Interviewer: The target is a DUF2780 domain-containing protein from Nitrospira, with this sequence: MKYLSFVSGTVLLIASGVSGCANLPTSVVQDALANLVAQQHSIGPSQGKAALGSILNHAREKMPVGDFSTLNNALPALDTYLKEATDVKAVTGPIVDQAGLESAFAKVGLGPKMVPRITKTMSDFVGNSGGEAARSFFASLMK

The starting minibinder is: QSEEERIYRTFLRMARRALGENLEDYENAEGEDREEALRRLESMRRFLEQPIALFEKYLAAKSQ

Predicted structure:
Amino acid sequence: MKYLSFVSGTVLLIASGVSGCANLPTSVVQDALANLVAQQHSIGPSQGKAALGSILNHAREKMPVGDFSTLNNALPALDTYLKEATDVKAVTGPIVDQAGLESAFAKVGLGPKMVPRITKTMSDFVGNSGGEAARSFFASLMK
Amino acid sequence: QSEEERIYRTFLRMARRALGENLEDYENAEGEDREEALRRLESMRRFLEQPIALFEKYLAAKSQ
Repeated sequence: MKYLSFVSGTVLLIASGVSGCANLPTSVVQDALANLVAQQHSIGPSQGKAALGSILNHAREKMPVGDFSTLNNALPALDTYLKEATDVKAVTGPIVDQAGLESAFAKVGLGPKMVPRITKTMSDFVGNSGGEAARSFFASLMK
Repeated sequence: QSEEERIYRTFLRMARRALGENLEDYENAEGEDREEALRRLESMRRFLEQPIALFEKYLAAKSQ
């Protein structure tokens, strides 16, 4: 557990020791859901980001703009996840149905059963803060 | 509570639950299944330990 101390001596430990009561870095907050998804489902962080981005791309196609904006406010890293899914070619066009979403998952090595599993993690993380339309959308993917 | 604080508390609850479930799997597992459960627990600690500690520190500071 101390391998970072051996490799870099001071760099990571100094960052940890100096940041005390300051606000958390934006990257740590942005990565939290993706890391939770990756660890809970035993997949890579990039796979987690791409899966979240694919689900969000599909949500953007299915949800009214105002309701999607409410979801965006509950997920500060939403744009990052959308970008990752496009960058890794999971998303190449609009995802209009669940078959398209499953195809996007397959492109990053995820089976179709991962759609409801990752959606559940995302739904639990967002809770009620994403609004009723988002909860209905997530529920449709977990049936 | 700010939206940022809510996100931190939600992450801590879900991360602790995931760690607890893996610890229970490890305690109940035998043989090869026990070794795999230990590897998953160690992976979770490796990737979740730092965010957990930082979020806990932030929340403790805000309560003062």

Designer: Every structure here, and every gain, loss or neutral result, is a computational estimate rather than a measurement.

Interviewer: How do Met44Lys and Phe47Ile alter the binder's interaction with the target?

Designer: The predicted interaction is greatly diminished. In the parent sequence, both residues sit on the second helix and rest against the target's Gln39, which also hydrogen-bonds to Met44's backbone. Adding a charge and removing a ring may spoil that fit, but the candidate has no reliable pose to confirm it.

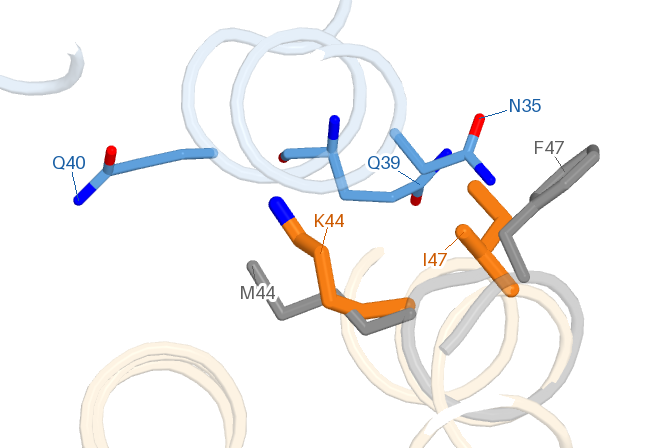
Met44Lys and Phe47Ile overlaid on the parent's pose near Asn35, Gln39 and Gln40, with old side chains gray, new ones orange and target residues blue. In every panel, a dashed line is a polar contact in that particular model; the description keeps to bonds found in a majority of the models.

Interviewer: Is a candidate with Arg6Glu, Phe11Ser and Leu48Ala an upgrade or a downgrade?

Designer: A large predicted downgrade, with no clear docking position. In the parent, Arg6 on the first helix hydrogen-bonds to the target's Ser129, Phe11 covers its Ala32 and Leu36, and Leu48 meets its Asn35 and Gln39. Reversing a charge while shrinking two hydrophobic side chains probably removes too much support.

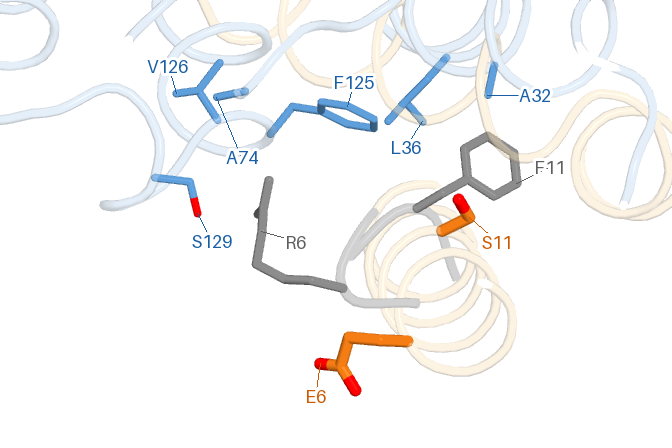
Phe11Ser and Arg6Glu overlaid on the parent's pose, with the target's Ala32, Leu36 and Ser129.

Interviewer: Would Ile7Trp with Met44Gln bind less well than the parent sequence?

Designer: Yes, it is expected to. Trp7 keeps isoleucine's contacts with the target's Pro76 and Phe125 and adds a hydrogen bond to the Ala74 backbone. However, Gln44 touches the target's Gln39 without the former backbone bond, and the binder's Phe47 loses that residue. Weakening there may outweigh the new bonds along the first helix.

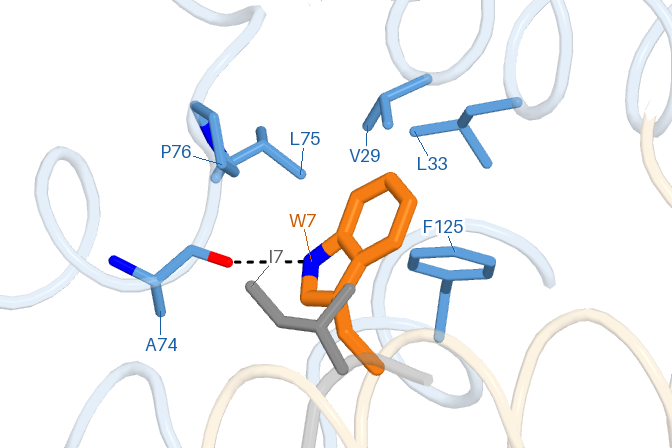
Ile7Trp beside the target's Ala74, Pro76 and Phe125.

Interviewer: Which way does affinity move with Phe11Tyr and Phe47Thr?

Designer: Upward, in the prediction. Tyr11 keeps an aromatic ring on the target's Ala32 and Leu36 and also reaches Phe125. Thr47 adds contact with the target's Asn35 and a hydrogen bond to Gln39, whose amide plausibly suits a small hydroxyl-bearing partner. Either mutation could be responsible, and both enter the parent sequence.

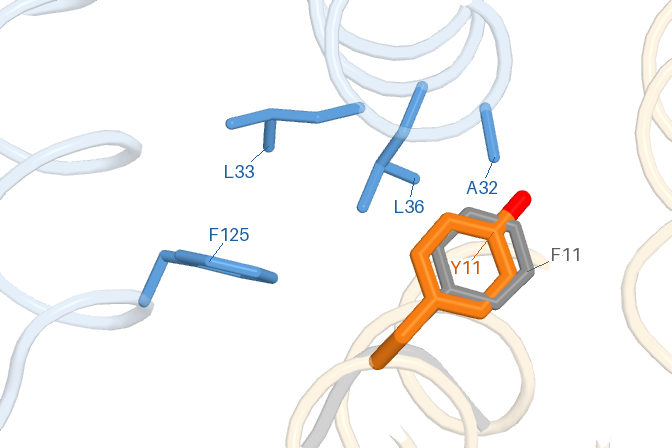
Phe11Tyr among the target's Ala32, Leu33, Leu36 and Phe125.

Interviewer: In short, what is the expected effect of Arg40Lys and Leu48Tyr?

Designer: They are expected to diminish binding sharply, and no dependable pose emerges. Arg40, on the second helix, only grazes the target's Gln39 and Ser42, and lysine keeps its charge. Leu48 now lies against the target's Leu36, so I suspect the bulkier tyrosine fits poorly.

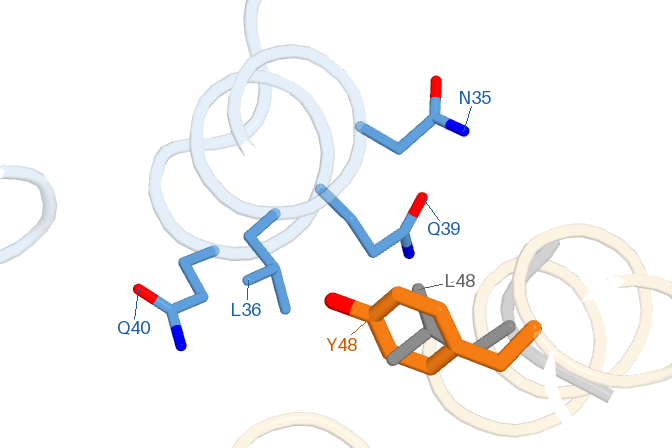
Leu48Tyr near the target's Asn35, Leu36 and Gln39.

Interviewer: How do Arg40Tyr, Met44Arg and Phe55Leu change the interaction?

Designer: It is modelled as much weaker, with the binder's placement uncertain. The parent's Phe55, on the second helix, covers the target's hydrophobic Leu24, Val29 and Ala32, and leucine offers less surface. Arginine also puts a charge where Met44 meets the target's Gln39. Either could hurt, and a part for Tyr40 can't be excluded.

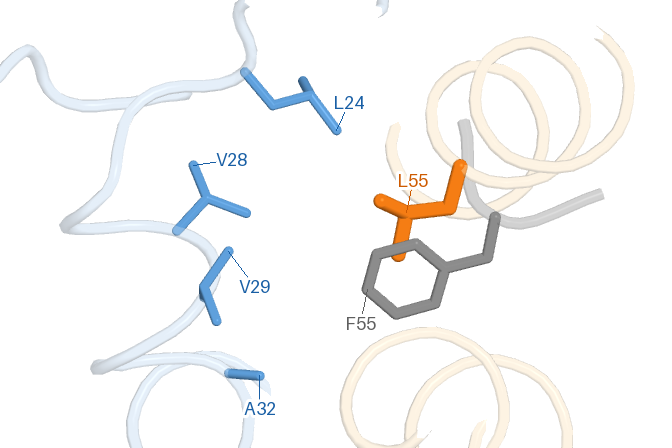
Phe55Leu facing the target's Leu24, Val28, Val29 and Ala32.

Interviewer: Do Tyr11Lys, Met44Asp and Phe55Leu make an upgrade or a downgrade?

Designer: A steep computed downgrade, again without a trustworthy pose. Lysine brings a charge to where Tyr11 covers the target's Ala32, Leu36 and Phe125, a likely mismatch. Aspartate brings another to Gln39. Phe55Leu has accompanied a Met44 mutation both times, so its own cost is unknown.

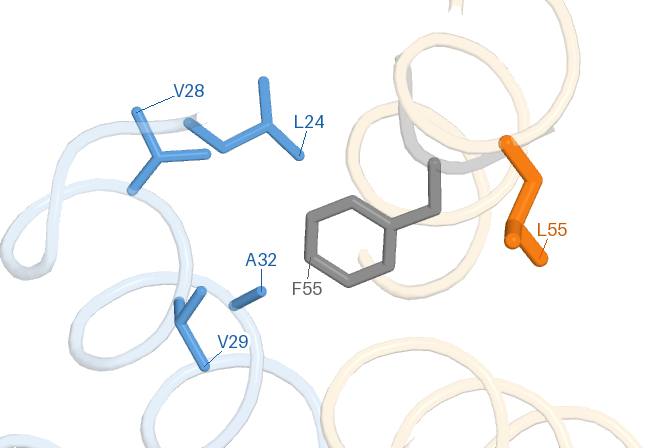
Phe55Leu overlaid on the parent's pose beside the target's Leu24, Val29 and Ala32.

Interviewer: Would Glu4Ala with Met44Val bind less well than the parent?

Designer: Yes, far less well by prediction, and its docking is unresolved. Glu4, early in the first helix, has no lasting target contact, so suspicion falls on Val44. Charged, polar and branched replacements have all appeared in weaker candidates. Methionine's flexible, nonpolar chain may fit against the target's Gln39 particularly well.

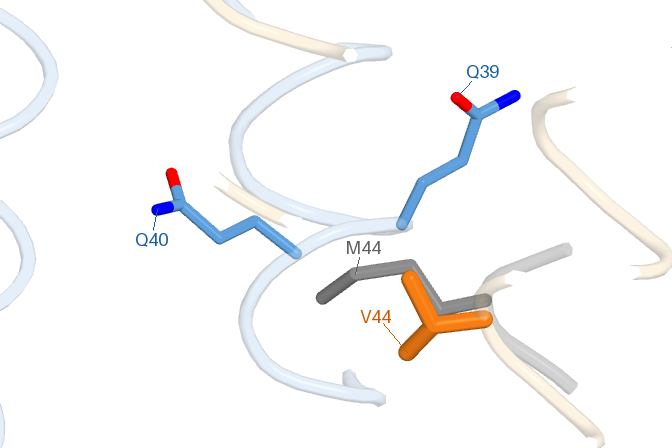
Met44Val next to the target's Gln39 and Gln40.

Interviewer: Where does affinity go with Tyr8Phe, Met14Leu and Thr47Val?

Designer: Far downward, in the model, with no settled pose. On the first helix, the parent's Tyr8 touches the target's Leu24 and Val29, while Met14 spans its Leu36, Thr121, Asp124 and Phe125. Valine lacks the hydroxyl Thr47 can offer the target's Gln39. Each mutation looks conservative, and I can't separate their effects.

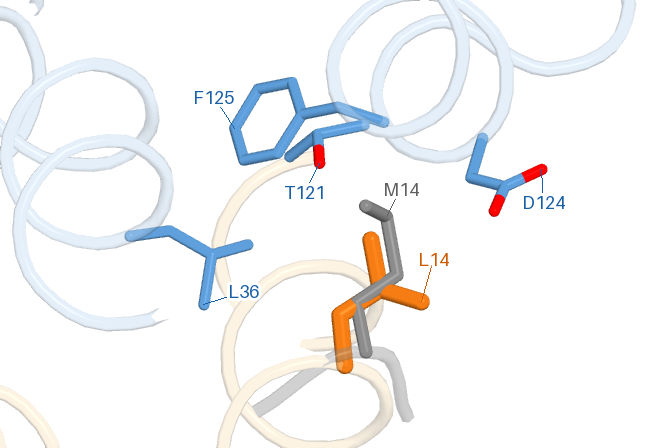
Met14Leu among the target's Leu36, Thr121, Asp124 and Phe125.

Interviewer: Briefly, what should Thr10Glu, Gly20Glu and Arg40Lys do?

Designer: They are expected to enhance binding. Glu10 leans on the target's Phe125 as threonine did, Glu20 makes no stable contact, and Lys40 remains marginal, so those contacts explain little. Elsewhere, the binder's Tyr8 gains a hydrogen bond to the target's Leu24 backbone, and replacing glycine may steady the first helix. All three carry forward. Lysine's acceptance here points to Leu48Tyr as the earlier problem.

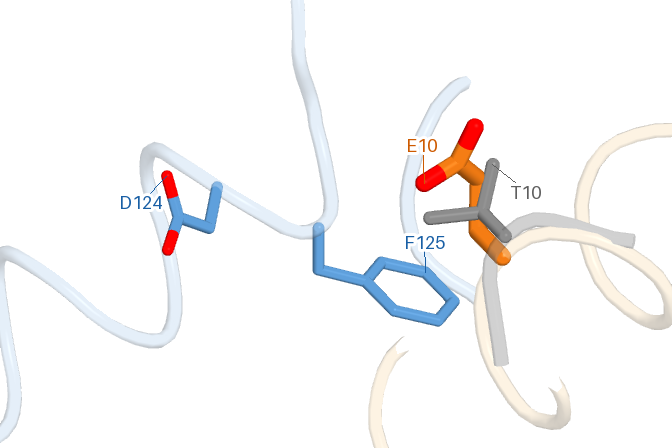
Thr10Glu beside the target's Asp124 and Phe125.

Interviewer: How is the interaction altered by Tyr8Met, Glu10Thr and Gln50Glu?

Designer: The predicted interaction is enhanced, and the pose shifts. Met8 settles on the target's Val29, giving up tyrosine's packing and hydrogen bond with Leu24. The restored Thr10 still touches the target's Phe125, and Glu50, on the second helix, stays clear. The binder's Glu4 and Ile7 also reach Val29, so better coverage of that hydrophobic residue may help. This becomes the parent sequence.

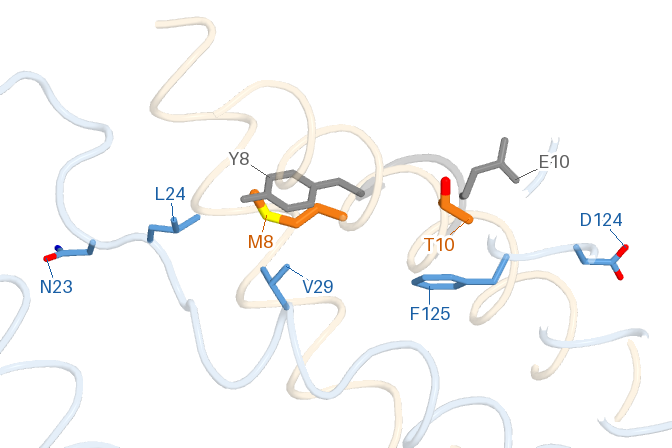
Tyr8Met and Glu10Thr with the target's Leu24, Val29 and Phe125.

Interviewer: Are Met14Leu and Asn22His an upgrade or a downgrade?

Designer: A major downgrade, as modelled. Leu14 retains methionine's contacts with the target's Leu36, Asp124 and Phe125, and His22 just brushes Gln39 and Gln40, which asparagine did not. The binder's Tyr11 loses the target's Leu36, and its Glu4 loses Val29. These modest differences don't readily explain so large a drop.

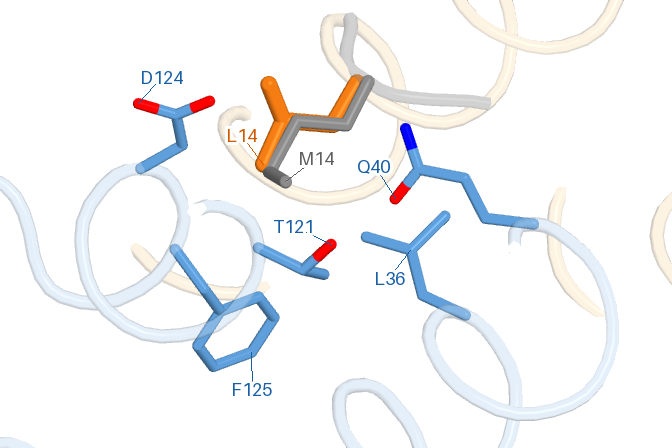
Met14Leu near the target's Leu36, Asp124 and Phe125.

Interviewer: Would Arg6Phe, Met8Phe and Tyr11Ser bind less well than the parent?

Designer: Yes, predicted binding falls steeply, and the pose is unreliable. Phenylalanine can't reproduce Arg6's hydrogen bonds to the target's Ser129 and Ala74 backbone. Serine is probably too short to replace Tyr11, which now covers the target's Ala32 and Leu36 and hydrogen-bonds to Asn35. Phe8 also adds bulk where methionine meets Val29.

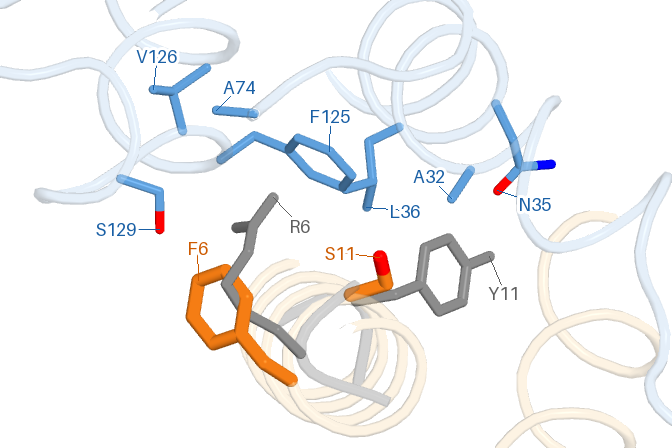
Arg6Phe and Tyr11Ser overlaid on the parent's pose, with the target's Asn35, Leu36, Ala74 and Ser129.

Interviewer: Which direction does affinity take with Glu4Ala, Met14Leu and Thr47Phe?

Designer: The computed affinity stays about level, so the parent is unchanged. Ala4 keeps the target's Leu24 but loses Val29. Leu14 keeps methionine's partners, though Tyr11 again loses Leu36. Phe47 still meets the target's Gln39 and adds a backbone hydrogen bond to Asn35, while the binder's Ser43 bonds to Gln39, perhaps compensating. So leucine at 14 can be tolerated, and threonine at 47 isn't essential.

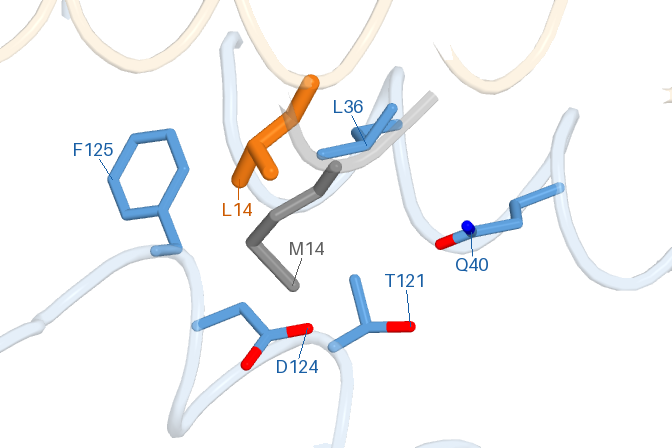
Met14Leu with the target's Leu36, Thr121, Asp124 and Phe125.

Interviewer: What is the short answer for Tyr11Phe and Lys62Trp?

Designer: They are expected to diminish binding greatly. Phe11 stays on the target's Ala32 and Leu36 but loses Asn35, hydrogen bond included. Trp62, near the binder's end, reaches the target's Ala22 where lysine had no regular partner, while the second helix loses contacts with Pro25 and Val28. The missing hydroxyl may matter, but so may the tryptophan.

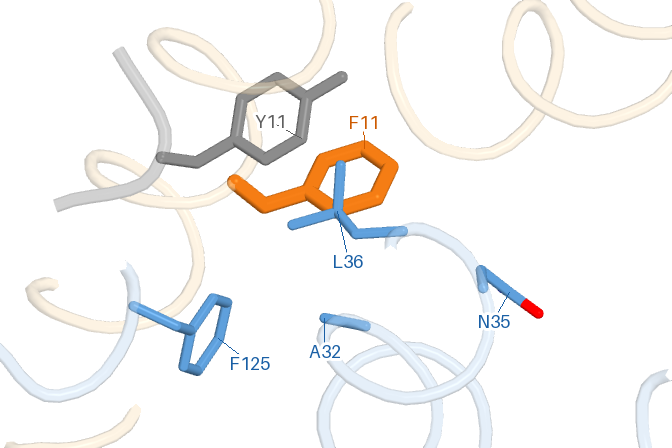
Tyr11Phe beside the target's Ala32, Asn35 and Leu36.

Interviewer: How do Glu3Met and Met8Ala alter the interaction?

Designer: It is predicted to strengthen, and both are kept. Glu3 hardly reached the target's Asn73 and Ala74, whereas Met3 lies against Pro76, a suitably nonpolar partner. Ala8 gives up methionine's contact with the target's Val29, and the binder's Phe55 gains Leu24. The new proline contact may help, as may the room alanine leaves.

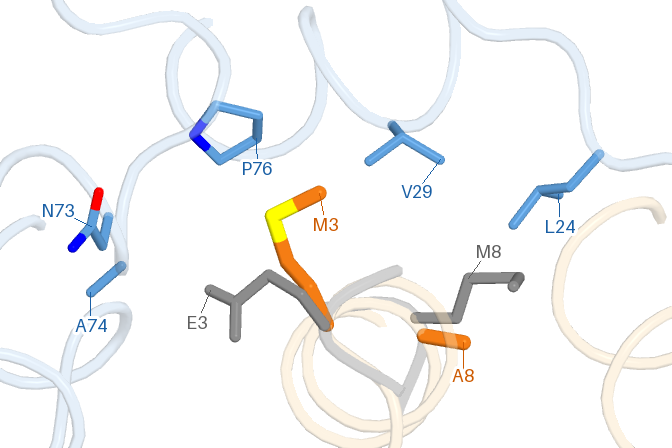
Glu3Met and Met8Ala with the target's Leu24, Val29, Ala74 and Pro76.

Interviewer: Which design comes out best overall?

Designer: That last candidate, with far better predicted binding than the start and a confidently modelled interface. It carries Glu3Met, Tyr8Ala, Phe11Tyr, Gly20Glu, Arg40Lys, Phe47Thr and Gln50Glu: QSMEERIARTYLRMARRALEENLEDYENAEGEDREEALRKLESMRRTLEEPIALFEKYLAAKSQ

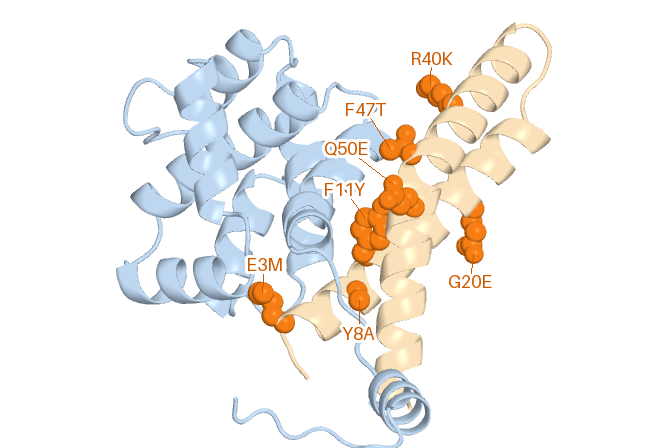
The final complex, with the target pale blue, the binder pale orange and side chains that differ from the start as orange spheres.

Interviewer: What does this target want from a binder?

Designer: The predictions favor a largely nonpolar face with a few well-placed hydrogen bonds, though mutations always came in groups, so individual preferences are inferences.

On the binder's first helix, they favor Met3 and Ile7 against the target's Pro76, with Ile7, Thr10 and Met14 gathered around its Phe125. Arg6 supplies hydrogen bonds to the target's Ser129 and Ala74 backbone. Position 11 suits tyrosine, which covers the target's Ala32 and Leu36 and bonds to Asn35. Position 8 can be small.

On the second helix, they favor Met44 and Leu48 against the target's Gln39, alongside threonine or phenylalanine at 47. The rings of Phe55 and Tyr58 cover the target's Leu24, and Phe55 also reaches Val28 and Val29.

The predictions argue against replacing Met44 or Arg6, putting small or charged residues at 11, or markedly resizing Leu48. Added contacts alone are a poor guide: tryptophans at 7 and 62 both make new ones, yet both belong to candidates predicted to bind worse.